A nanobody against the helical face of Gll2830

The site on Gll2830, a protein from Gloeobacterales, poses a problem of mixed chemistry. Its helices expose leucine and tryptophan side chains among charged ones, so a binder has to cover greasy surface without stripping water from charges it cannot satisfy. All structures and effects here come from computer prediction, and none has been confirmed by experiment.

The target sequence is: MSPMSSQSSLKPIAGAALIQEWLKAKLSERLKISTEEIDPEETFSSHGLSSAQALILLAQLEEWLDLHLSPTLFWNHPTLVSFSHRIAEEAAGPAHPKPDQGEPRWKR

The starting nanobody is: EVQLQASGGGLVQAGGSLRLSCAASRSISRSLLFGWYRQAPGKQRELVASILGGDIKTYPDSVKGRFAISRDNAENTVYLQMNSLKPEDTAVYYCNTYYIGSGEFWGQGTQVTVSS

Backbone model:
């Protein structure tokens, strides 16, 4: 793979686990169920999460991670495990960069 | 790379309070997890508080009810409020964070000494 390979970033996997733990806590709060009742390999909707609730969680993630996240991510990655992994990839991808106002960092 | 600067330690009498600060050199909005740890001489470093996603807080029983972690994204700083301090809280306190895509970073320690 490229220089941005997983060698220097075993962290994307660890990041996905942290995002999953956060999502479990949020689902537990919103759905009034224990975290033990949440199966990370089942869909969000099978746990009872509505589309409106899903959008609220997405907005919280966007604010937390300072990212734009498409709502279609819930359809394409409908389980806690898959969604968490995709969010970790989005956050760790080619630097969600603030566009620099001109000079590349290496030029100063 | 992220630099973390822990401060606010010092000498305090038992029963007193201190507030530690951990200032980050870049925005903490993409930090997934902040932790405060402590290490007394001859002991292993132990977690005393963590905050996940800005709102999910965890404490070991030894400090629960006495310590409180909080974060201020606008100031790029995480705090540890320590109340009802005991001599056994004497240690060097460290902060760390996990940034998604960048990994784990540790700050320098700040000494807390609680006298009886």
């Amino acid at each position: 793979m490229s220089p941005m390979s997983s060698q220097s970033s075993l962290k994307p996997i660890a990041g996905a686990a942290l995002i999953q733990e956060w999502l479990k806590a949020k689902l537990s709060e919103r759905l009034k169920i224990s975290t033990e009742e949440i199966d990370p390999e089942e869909t969000f909707s099978s746990h009872g999460l509505s589309s409106a609730q899903a959008l609220i969680l997405l907005a919280q993630l966007e604010e937390w991670l300072d990212l734009h996240l498409s709502p279609t991510l819930f359809w394409n990655h409908p389980t806690l495990v898959s969604f968490s992994h995709r969010i970790a990839e989005e956050a760790a991808g080619p630097a969600h960069p603030k566009p620099d106002q001109g000079e590349p960092r290496w030029k100063r | 790379e992220v630099q973390l600067q822990a401060s606010g330690g010092g000498l305090v009498q038992a029963g007193g309070s201190l507030r530690l600060s951990c200032a980050a050199s870049r925005s903490i909005s993409r930090s997934l997890l902040f932790g405060w740890y402590r290490q007394a001489p001859g002991k292993q470093r132990e977690l005393v508080a963590s905050i996940l996603g800005g709102d999910i807080k965890t404490y070991p029983d030894s400090v629960k009810g006495r310590f409180a972690i909080s974060r201020d994204n606008a100031e790029n700083t995480v705090y540890l409020q320590m109340n009802s301090l005991k001599p056994e809280d004497t240690a060097v306190y460290y902060c760390n964070t996990y940034y998604i895509g960048s990994g784990e970073f540790w700050g320098q320690g700040t000494q807390v000494t609680v006298s009886s």

Numbering is sequential along each chain and follows no antibody scheme. The nanobody approaches with its three variable loops, CDR1, CDR2 and CDR3. Every replacement is made in the nanobody, and each trial is built on, and compared with, the best design so far.

We begin with Ile28 to Phe and Ser31 to Val in CDR1, Gly54 to Leu in CDR2, and Ile100 to Leu in CDR3. Ile28 and Gly54 have no lasting contacts, the Ser31 backbone hydrogen-bonds to target Trp64, and Ile100 rests on target Ala88 and Ala91. The predicted effect is positive, and all four are kept. Val31 retains the backbone bond, Leu54 meets Trp64, and Leu100 adds target Ile19 and Leu65. Burying more nonpolar surface probably helps, though no single replacement can be credited.

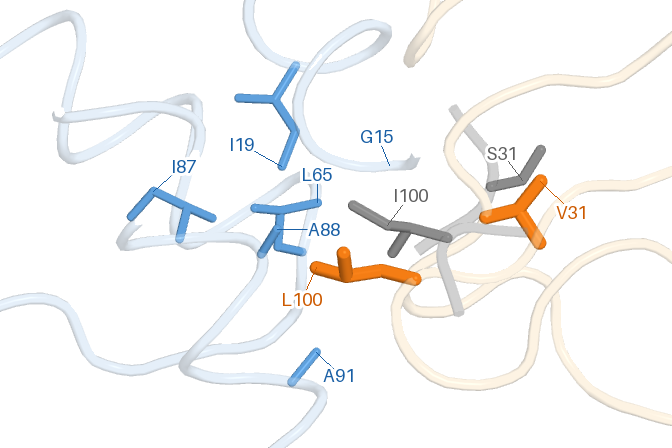
Ile100 to Leu and Ser31 to Val near target Ile19, Leu65 and Ala91, with old side chains gray, new ones orange and target residues blue. Dashes in these pictures mark polar contacts in a single prediction; the text follows the consensus of the predictions, so the two can differ.

Next come Ser29 to Arg, Ile56 to Met and Tyr98 to His, one in each loop. On the target, Ser29 hydrogen-bonds to Asp66, Ile56 touches Trp22, and Tyr98 lies against Gly15 and Leu18, bonding to the Gly15 backbone. The set is predicted to stabilize the complex and is carried forward. In a shifted pose, Arg29 forms a salt bridge with Asp66, Met56 spans target Trp22, Ala25 and Lys26, and His98 keeps only Leu18. These gains may outweigh the losses, which include binder Asp55's bridge to Lys26.

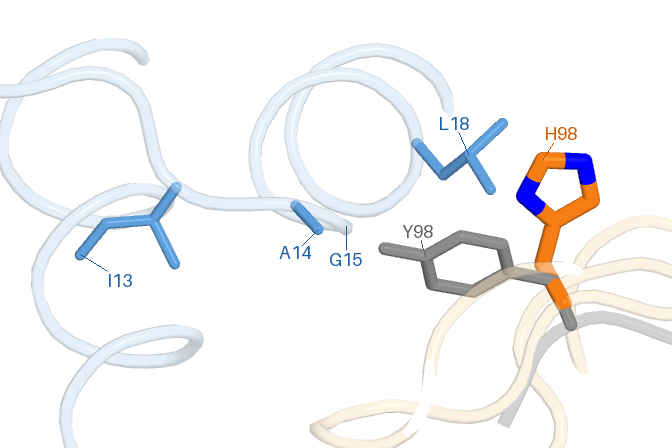
Tyr98 to His beside target Ala14, Gly15 and Leu18.

The third trial combines Phe28 to Ile, Met56 to Ile, Leu100 to Ile and Gly101 to Asn. Phe28 has no steady partner, Met56 covers target Trp22, Ala25 and Lys26, Leu100 meets target Leu65, Ala88 and Ala91, and Gly101 grazes Ala91. The combination is predicted to be deleterious and is dropped. The pose moves, Ile56 loses Lys26, and Ile100 keeps only Ala91. Binder Asp55 regains its bridge, but Arg29 parts from target Asp66, which may be part of the cost.

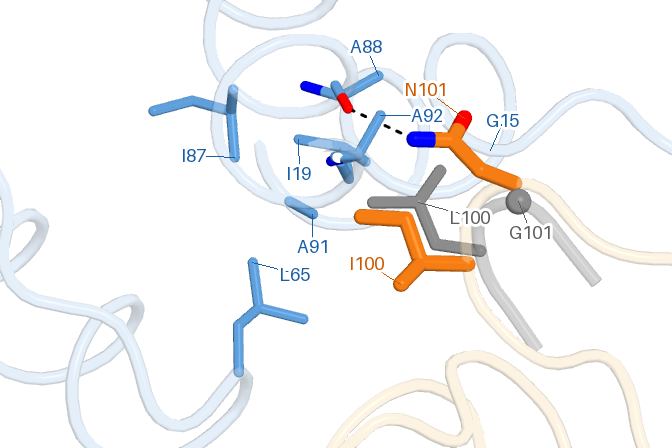
Leu100 to Ile and Gly101 to Asn near target Ala88, Ala91 and Ala92.

Now take Ser102 to Leu, at a CDR3 position with no regular target contact. This is predicted to be neutral, so serine stays. Although the pose shifts, the leucine finds no partner either, and presumably has nothing to bury itself against.

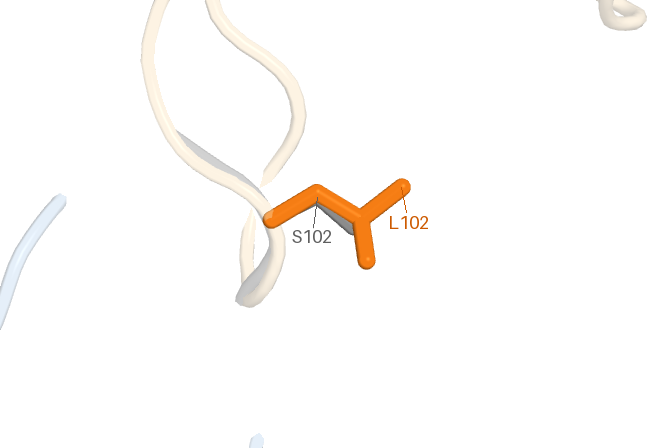
Ser102 to Leu, with no target residue near enough to draw.

Leu52 to Ser alters a CDR2 residue seated on target Leu18, Glu21 and Trp22. The predicted effect is strongly negative, and we keep leucine. The model can no longer place the nanobody with confidence. A small hydroxyl side chain probably cannot cover the greasy patch formed by Leu18 and Trp22.

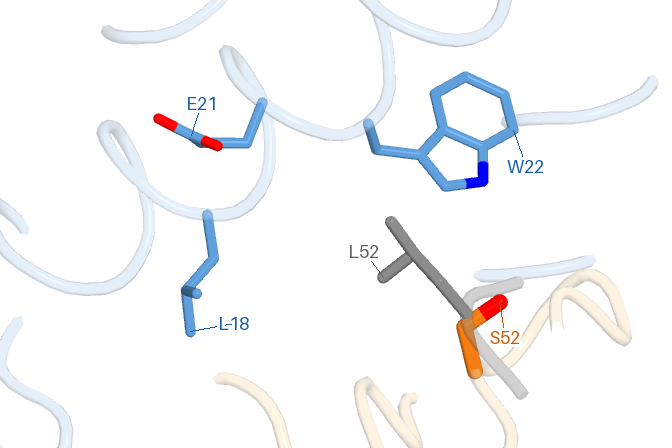
Leu52 to Ser against target Leu18, Glu21 and Trp22.

The sixth trial makes Leu52 to Met, Leu54 to Tyr and Leu100 to Ala. On the target, Leu52 holds that same patch, Leu54 touches Glu63 and Trp64, and Leu100 meets Leu65, Ala88 and Ala91. Together they are predicted to destabilize the complex greatly, and are discarded. The nanobody moves: Met52 trades Glu21 for Trp64, Tyr54 loses Glu63, and Ala100 only brushes target Ala14 and Ala91. A poorer fit of CDR2 is possible, but this trial cannot separate the causes.

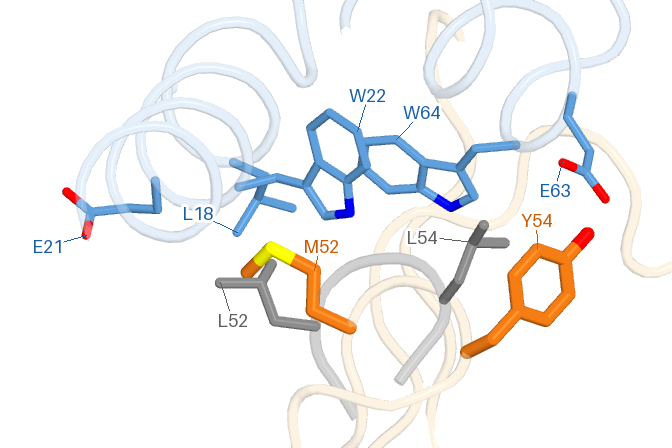
Leu52 to Met and Leu54 to Tyr near target Leu18, Trp22, Glu63 and Trp64.

Consider Phe34 to Leu, at the end of CDR1, where the phenylalanine makes no sustained target contact. It is predicted to be beneficial and joins the best design so far. Leu34 has no partner on the target either, yet binder Arg29 now reaches target Trp106, and binder Leu54 reaches both Arg105 and Trp106. The effect seems indirect, perhaps a change in how the nanobody's core supports its loops.

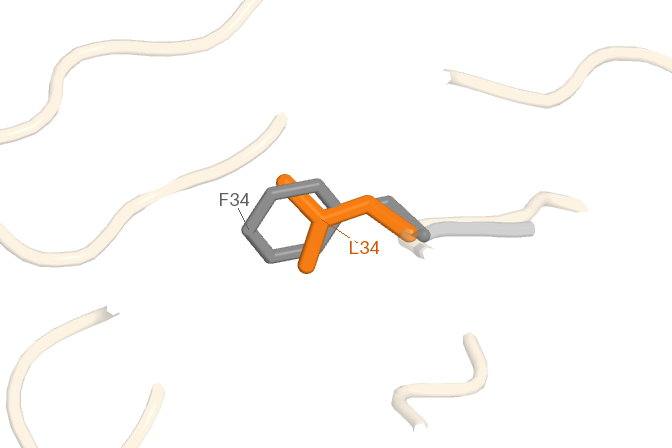
Phe34 to Leu, with no target residue within drawing range.

With Arg29 to Tyr, we change the residue that bridges to target Asp66 and leans on target Trp106. The predicted effect is negative, and arginine remains. Tyrosine still touches Asp66 and hydrogen-bonds to it, but loses Trp106. A neutral hydrogen bond is probably an incomplete substitute for a charge pair.

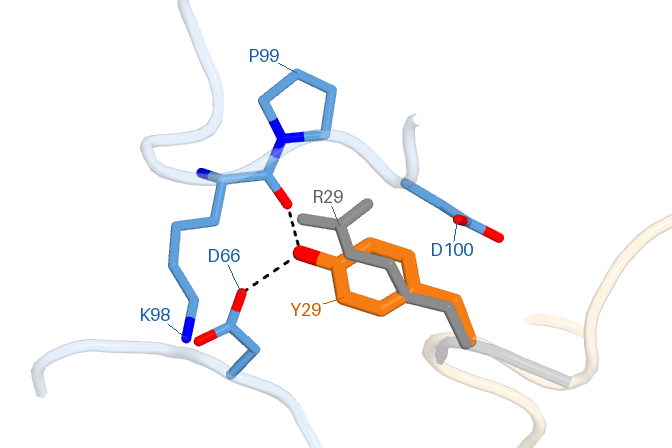
Arg29 to Tyr near target Asp66, Lys98 and Pro99.

Trial nine brings Arg29 to Ile, Leu32 to Arg, Gly53 to Asn and Leu54 to Phe. On the target, Arg29 engages Asp66 and Trp106, Leu32 sits among Gly15, Leu18 and Trp64, Gly53 skims Trp22 and Trp64, and Leu54 meets Trp64, Arg105 and Trp106. The set is predicted to be highly deleterious and is abandoned. No reliable arrangement emerges. Removing a salt bridge and pushing a charge into a nonpolar site are both plausible causes.

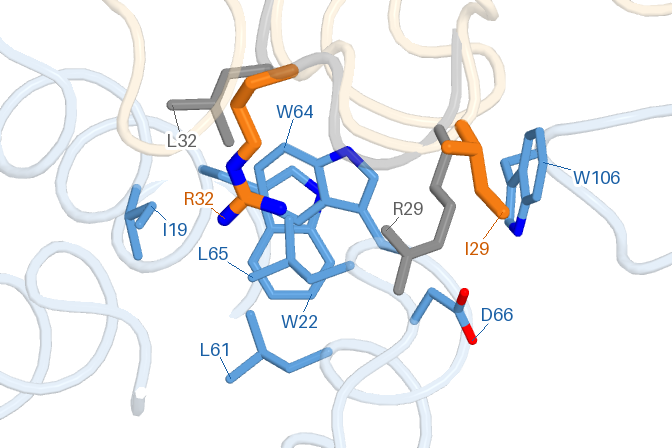
Leu32 to Arg and Arg29 to Ile near target Ile19, Trp64, Asp66 and Trp106.

Arg30 to Asn concerns a CDR1 residue that hydrogen-bonds to the backbone of target Leu65 and Asp66 and lies along target Leu65 and Leu67. This is predicted to destabilize the complex severely, so Arg30 stays. Asparagine hardly reaches Leu65, and the nanobody's framework residue Asn73 loses its packing against target Arg108. Arginine's length probably matters, letting it cross nonpolar surface and deliver hydrogen-bond donors to backbone carbonyls.

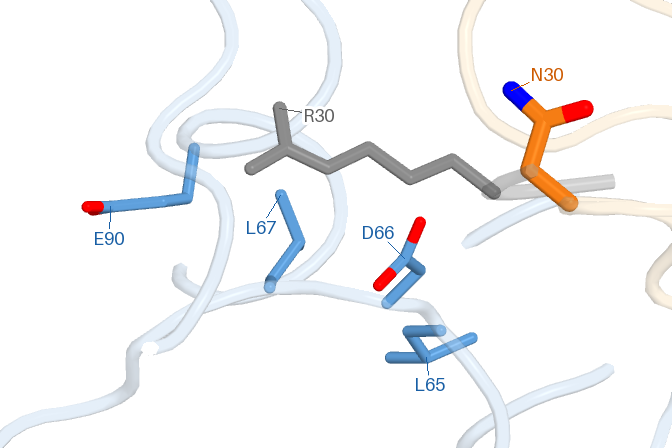
Arg30 to Asn near target Leu65, Asp66 and Leu67.

Then we have Gly53 to Ala, Leu54 to Pro, Met56 to Val and Leu100 to Tyr. On the target, Gly53 lightly touches Trp22 and Trp64, Leu54 contacts Trp64, Arg105 and Trp106, Met56 covers Trp22 and Ala25, and Leu100 meets Leu65 and Ala88. The predicted effect is very negative, and none is retained. The binding geometry becomes uncertain. Proline could distort CDR2, or tyrosine could crowd the site at position 100.

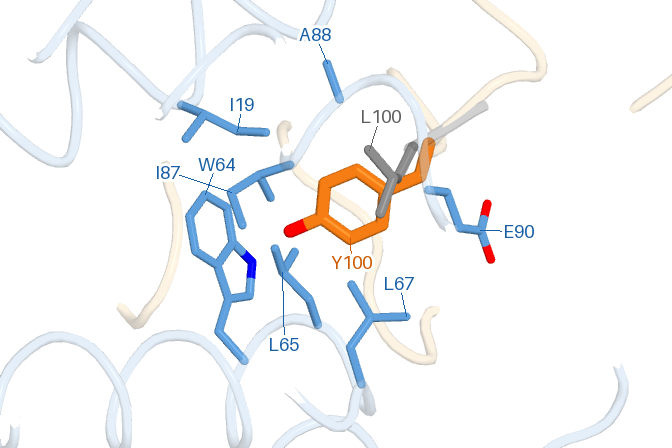
Leu100 to Tyr near target Ile19, Leu65 and Ala88.

Trial twelve joins Arg30 to Asn, Leu32 to Asp, Leu33 to Ser and Gly101 to Leu. Arg30 holds the target backbone at Leu65 and Asp66, Leu32 touches target Gly15, Leu18 and Trp64, Leu33 also touches Leu18, and Gly101 has no stable contact. These are predicted to be severely deleterious and are set aside. The model settles on no dependable complex. Asn30 was already costly alone, and making both leucines polar probably leaves Leu18 poorly covered.

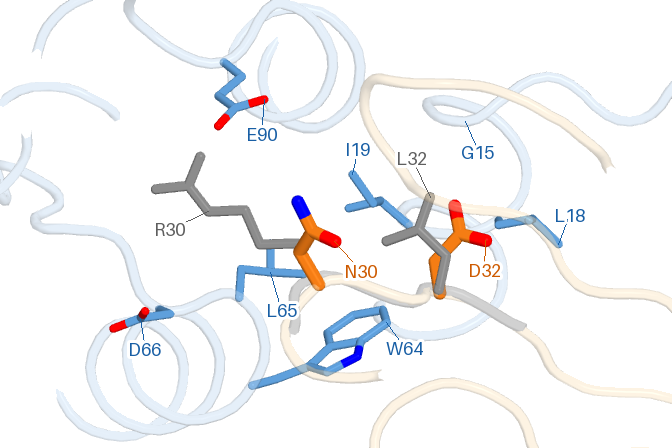
Arg30 to Asn and Leu32 to Asp near target Leu18, Trp64 and Leu65.

Another trial makes Phe28 to Leu, Arg29 to Glu, Arg30 to Leu and Met56 to Trp. On the target, Phe28 brushes Trp106, the two arginines grip the stretch from Leu65 to Leu67, and Met56 rests on Trp22 and Ala25. We see a large negative predicted effect and keep the earlier residues. The nanobody has no well-defined placement. Glutamate would likely repel target Asp66, and a leucine side chain cannot make Arg30's hydrogen bonds, though neither replacement is isolated.

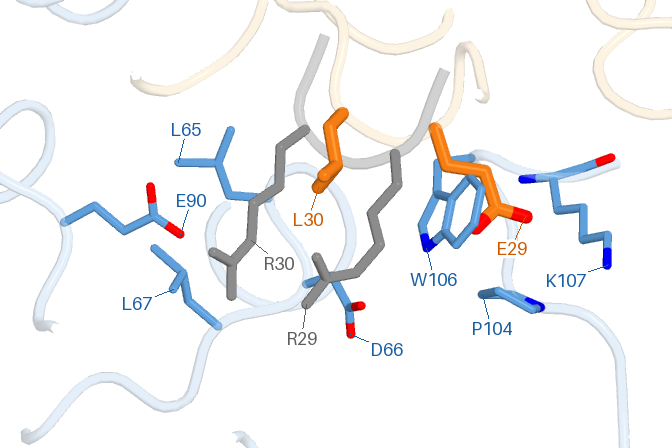
Arg30 to Leu and Arg29 to Glu near target Leu65, Asp66 and Trp106.

Leu32 to Phe enlarges the side chain nestled among target Gly15, Leu18 and Trp64. It is predicted to destabilize the complex sharply, and leucine is retained. The prediction gives no trustworthy docking. Since both residues are hydrophobic, shape is the likely issue: a rigid ring may not fit where a branched chain does.

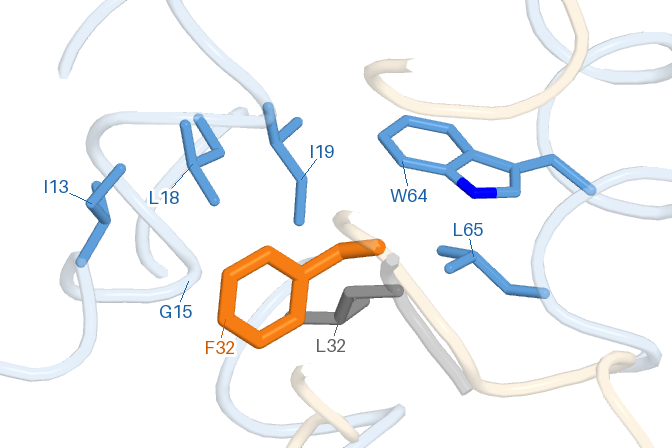
Leu32 to Phe among target Gly15, Leu18, Ile19 and Trp64.

We turn to Ser27 to Ala, Leu52 to Asp and Leu54 to Val. On the target, Ser27 grazes Trp106, Leu52 lies on Leu18, Glu21 and Trp22, and Leu54 on Trp64, Arg105 and Trp106. The trio is predicted to be strongly deleterious and is not adopted. How the chains would meet is left unresolved. Aspartate would put a charge on greasy surface beside acidic Glu21, a suspicion consistent with the serine result at position 52.

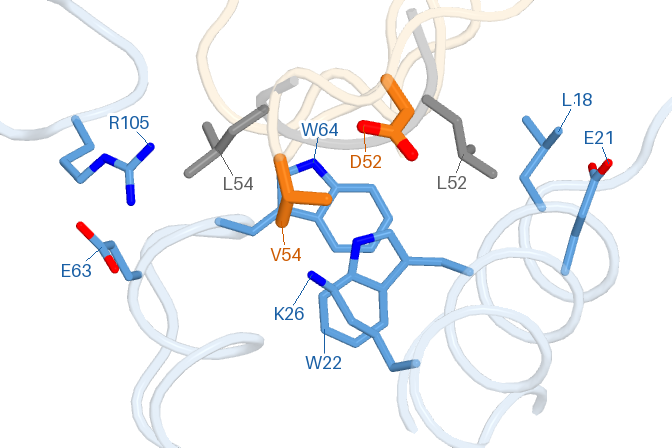
Leu54 to Val and Leu52 to Asp near target Glu21, Trp22 and Trp64.

Leu100 to Gln puts an amide in place of the side chain touching target Leu65 and Ala88. The predicted effect is strongly negative, so it is rejected. Glutamine contacts only target Ala91, and the pose shifts. Binder Arg29 loses target Trp106, while binder Arg30 loses target Leu67 and its bond to the Asp66 backbone. The amide may be ill suited to these nonpolar surroundings, unsettling CDR1 in turn.

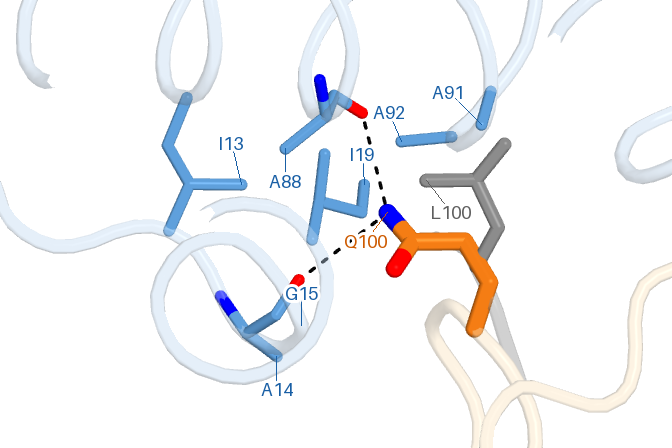
Leu100 to Gln near target Ile19, Ala88 and Ala91.

Leu100 to Ala, now on its own, shortens that same side chain against target Leu65 and Ala88. It is predicted to stabilize the complex and is carried forward. Alanine touches only target Ala91, binder Leu32 gains target Ile19, and binder Arg29 packs less against target Asp66 while keeping the salt bridge. A small nonpolar residue may let CDR1 settle more snugly. This suggests that the sixth trial suffered from its CDR2 replacements, although that design still carried Phe34.

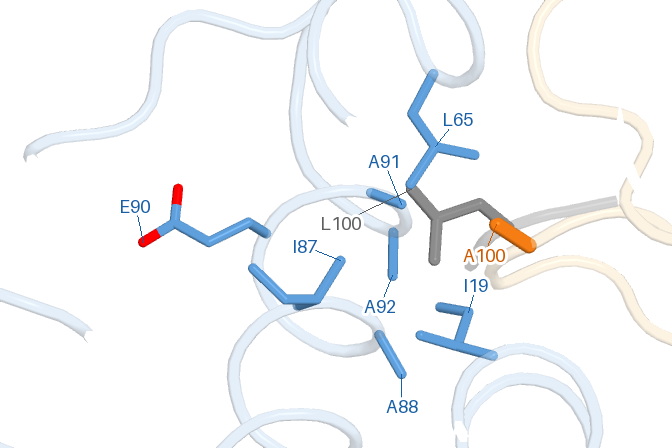
Leu100 to Ala near target Leu65, Ala88 and Ala91.

Arg29 to Asn replaces the residue that pairs with target Asp66 and rests on target Trp106. This is predicted to be deleterious, and arginine stays. Asparagine scarcely reaches Asp66, binder Leu54 loses target Arg105 and Trp106, and binder Asp55 loses a salt bridge to Arg105. As with tyrosine, the loss of arginine's charge and flexible reach is a likely explanation.

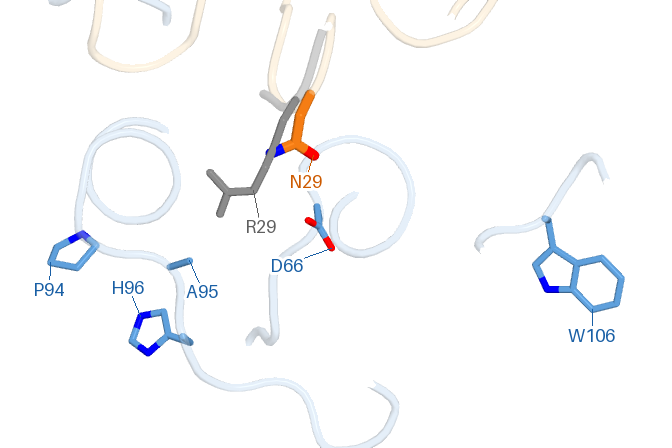
Arg29 to Asn near target Asp66, His96 and Trp106.

The best design overall carries Phe28, Arg29, Val31, Leu34, Leu54, Met56, His98 and Ala100. It is predicted to form a far more favorable complex than the starting nanobody, with a confidently modelled interface.

Its sequence is: EVQLQASGGGLVQAGGSLRLSCAASRSFRRVLLLGWYRQAPGKQRELVASILGLDMKTYPDSVKGRFAISRDNAENTVYLQMNSLKPEDTAVYYCNTHYAGSGEFWGQGTQVTVSS

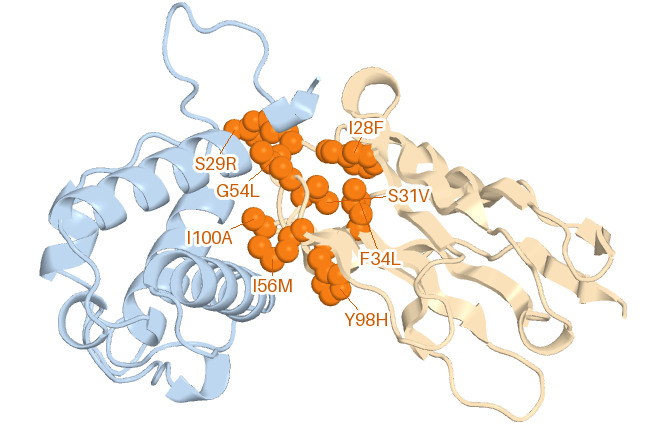
The whole final complex, with the target pale blue, the nanobody pale orange and side chains that differ from the start as orange spheres.

So what does this target want? The predictions favor well-fitted aliphatic side chains over target Leu18, Ile19, Trp22 and Trp64, above all binder Leu32 and Leu52. Binder Leu33, Leu54, Met56 and His98 extend that cover, though none was tested alone. The predictions also favor two arginines: binder Arg29 to pair with target Asp66, and binder Arg30 to bond to the target backbone at Leu65, Asp66, Ala91 and Gly93. Around target Arg105 to Arg108, binder Asp55 adds a salt bridge and Asn73 adds hydrogen bonds. Alanine is preferred at binder position 100, and leucine at 34, away from the interface.

The replacements the predictions disfavor are an aromatic ring at 32, a small polar residue at 52, an amide at 100, and neutral polar substitutes for either arginine. What they favor is nonpolar shape that fits the helices, with long, positively charged side chains anchoring the adjoining loop.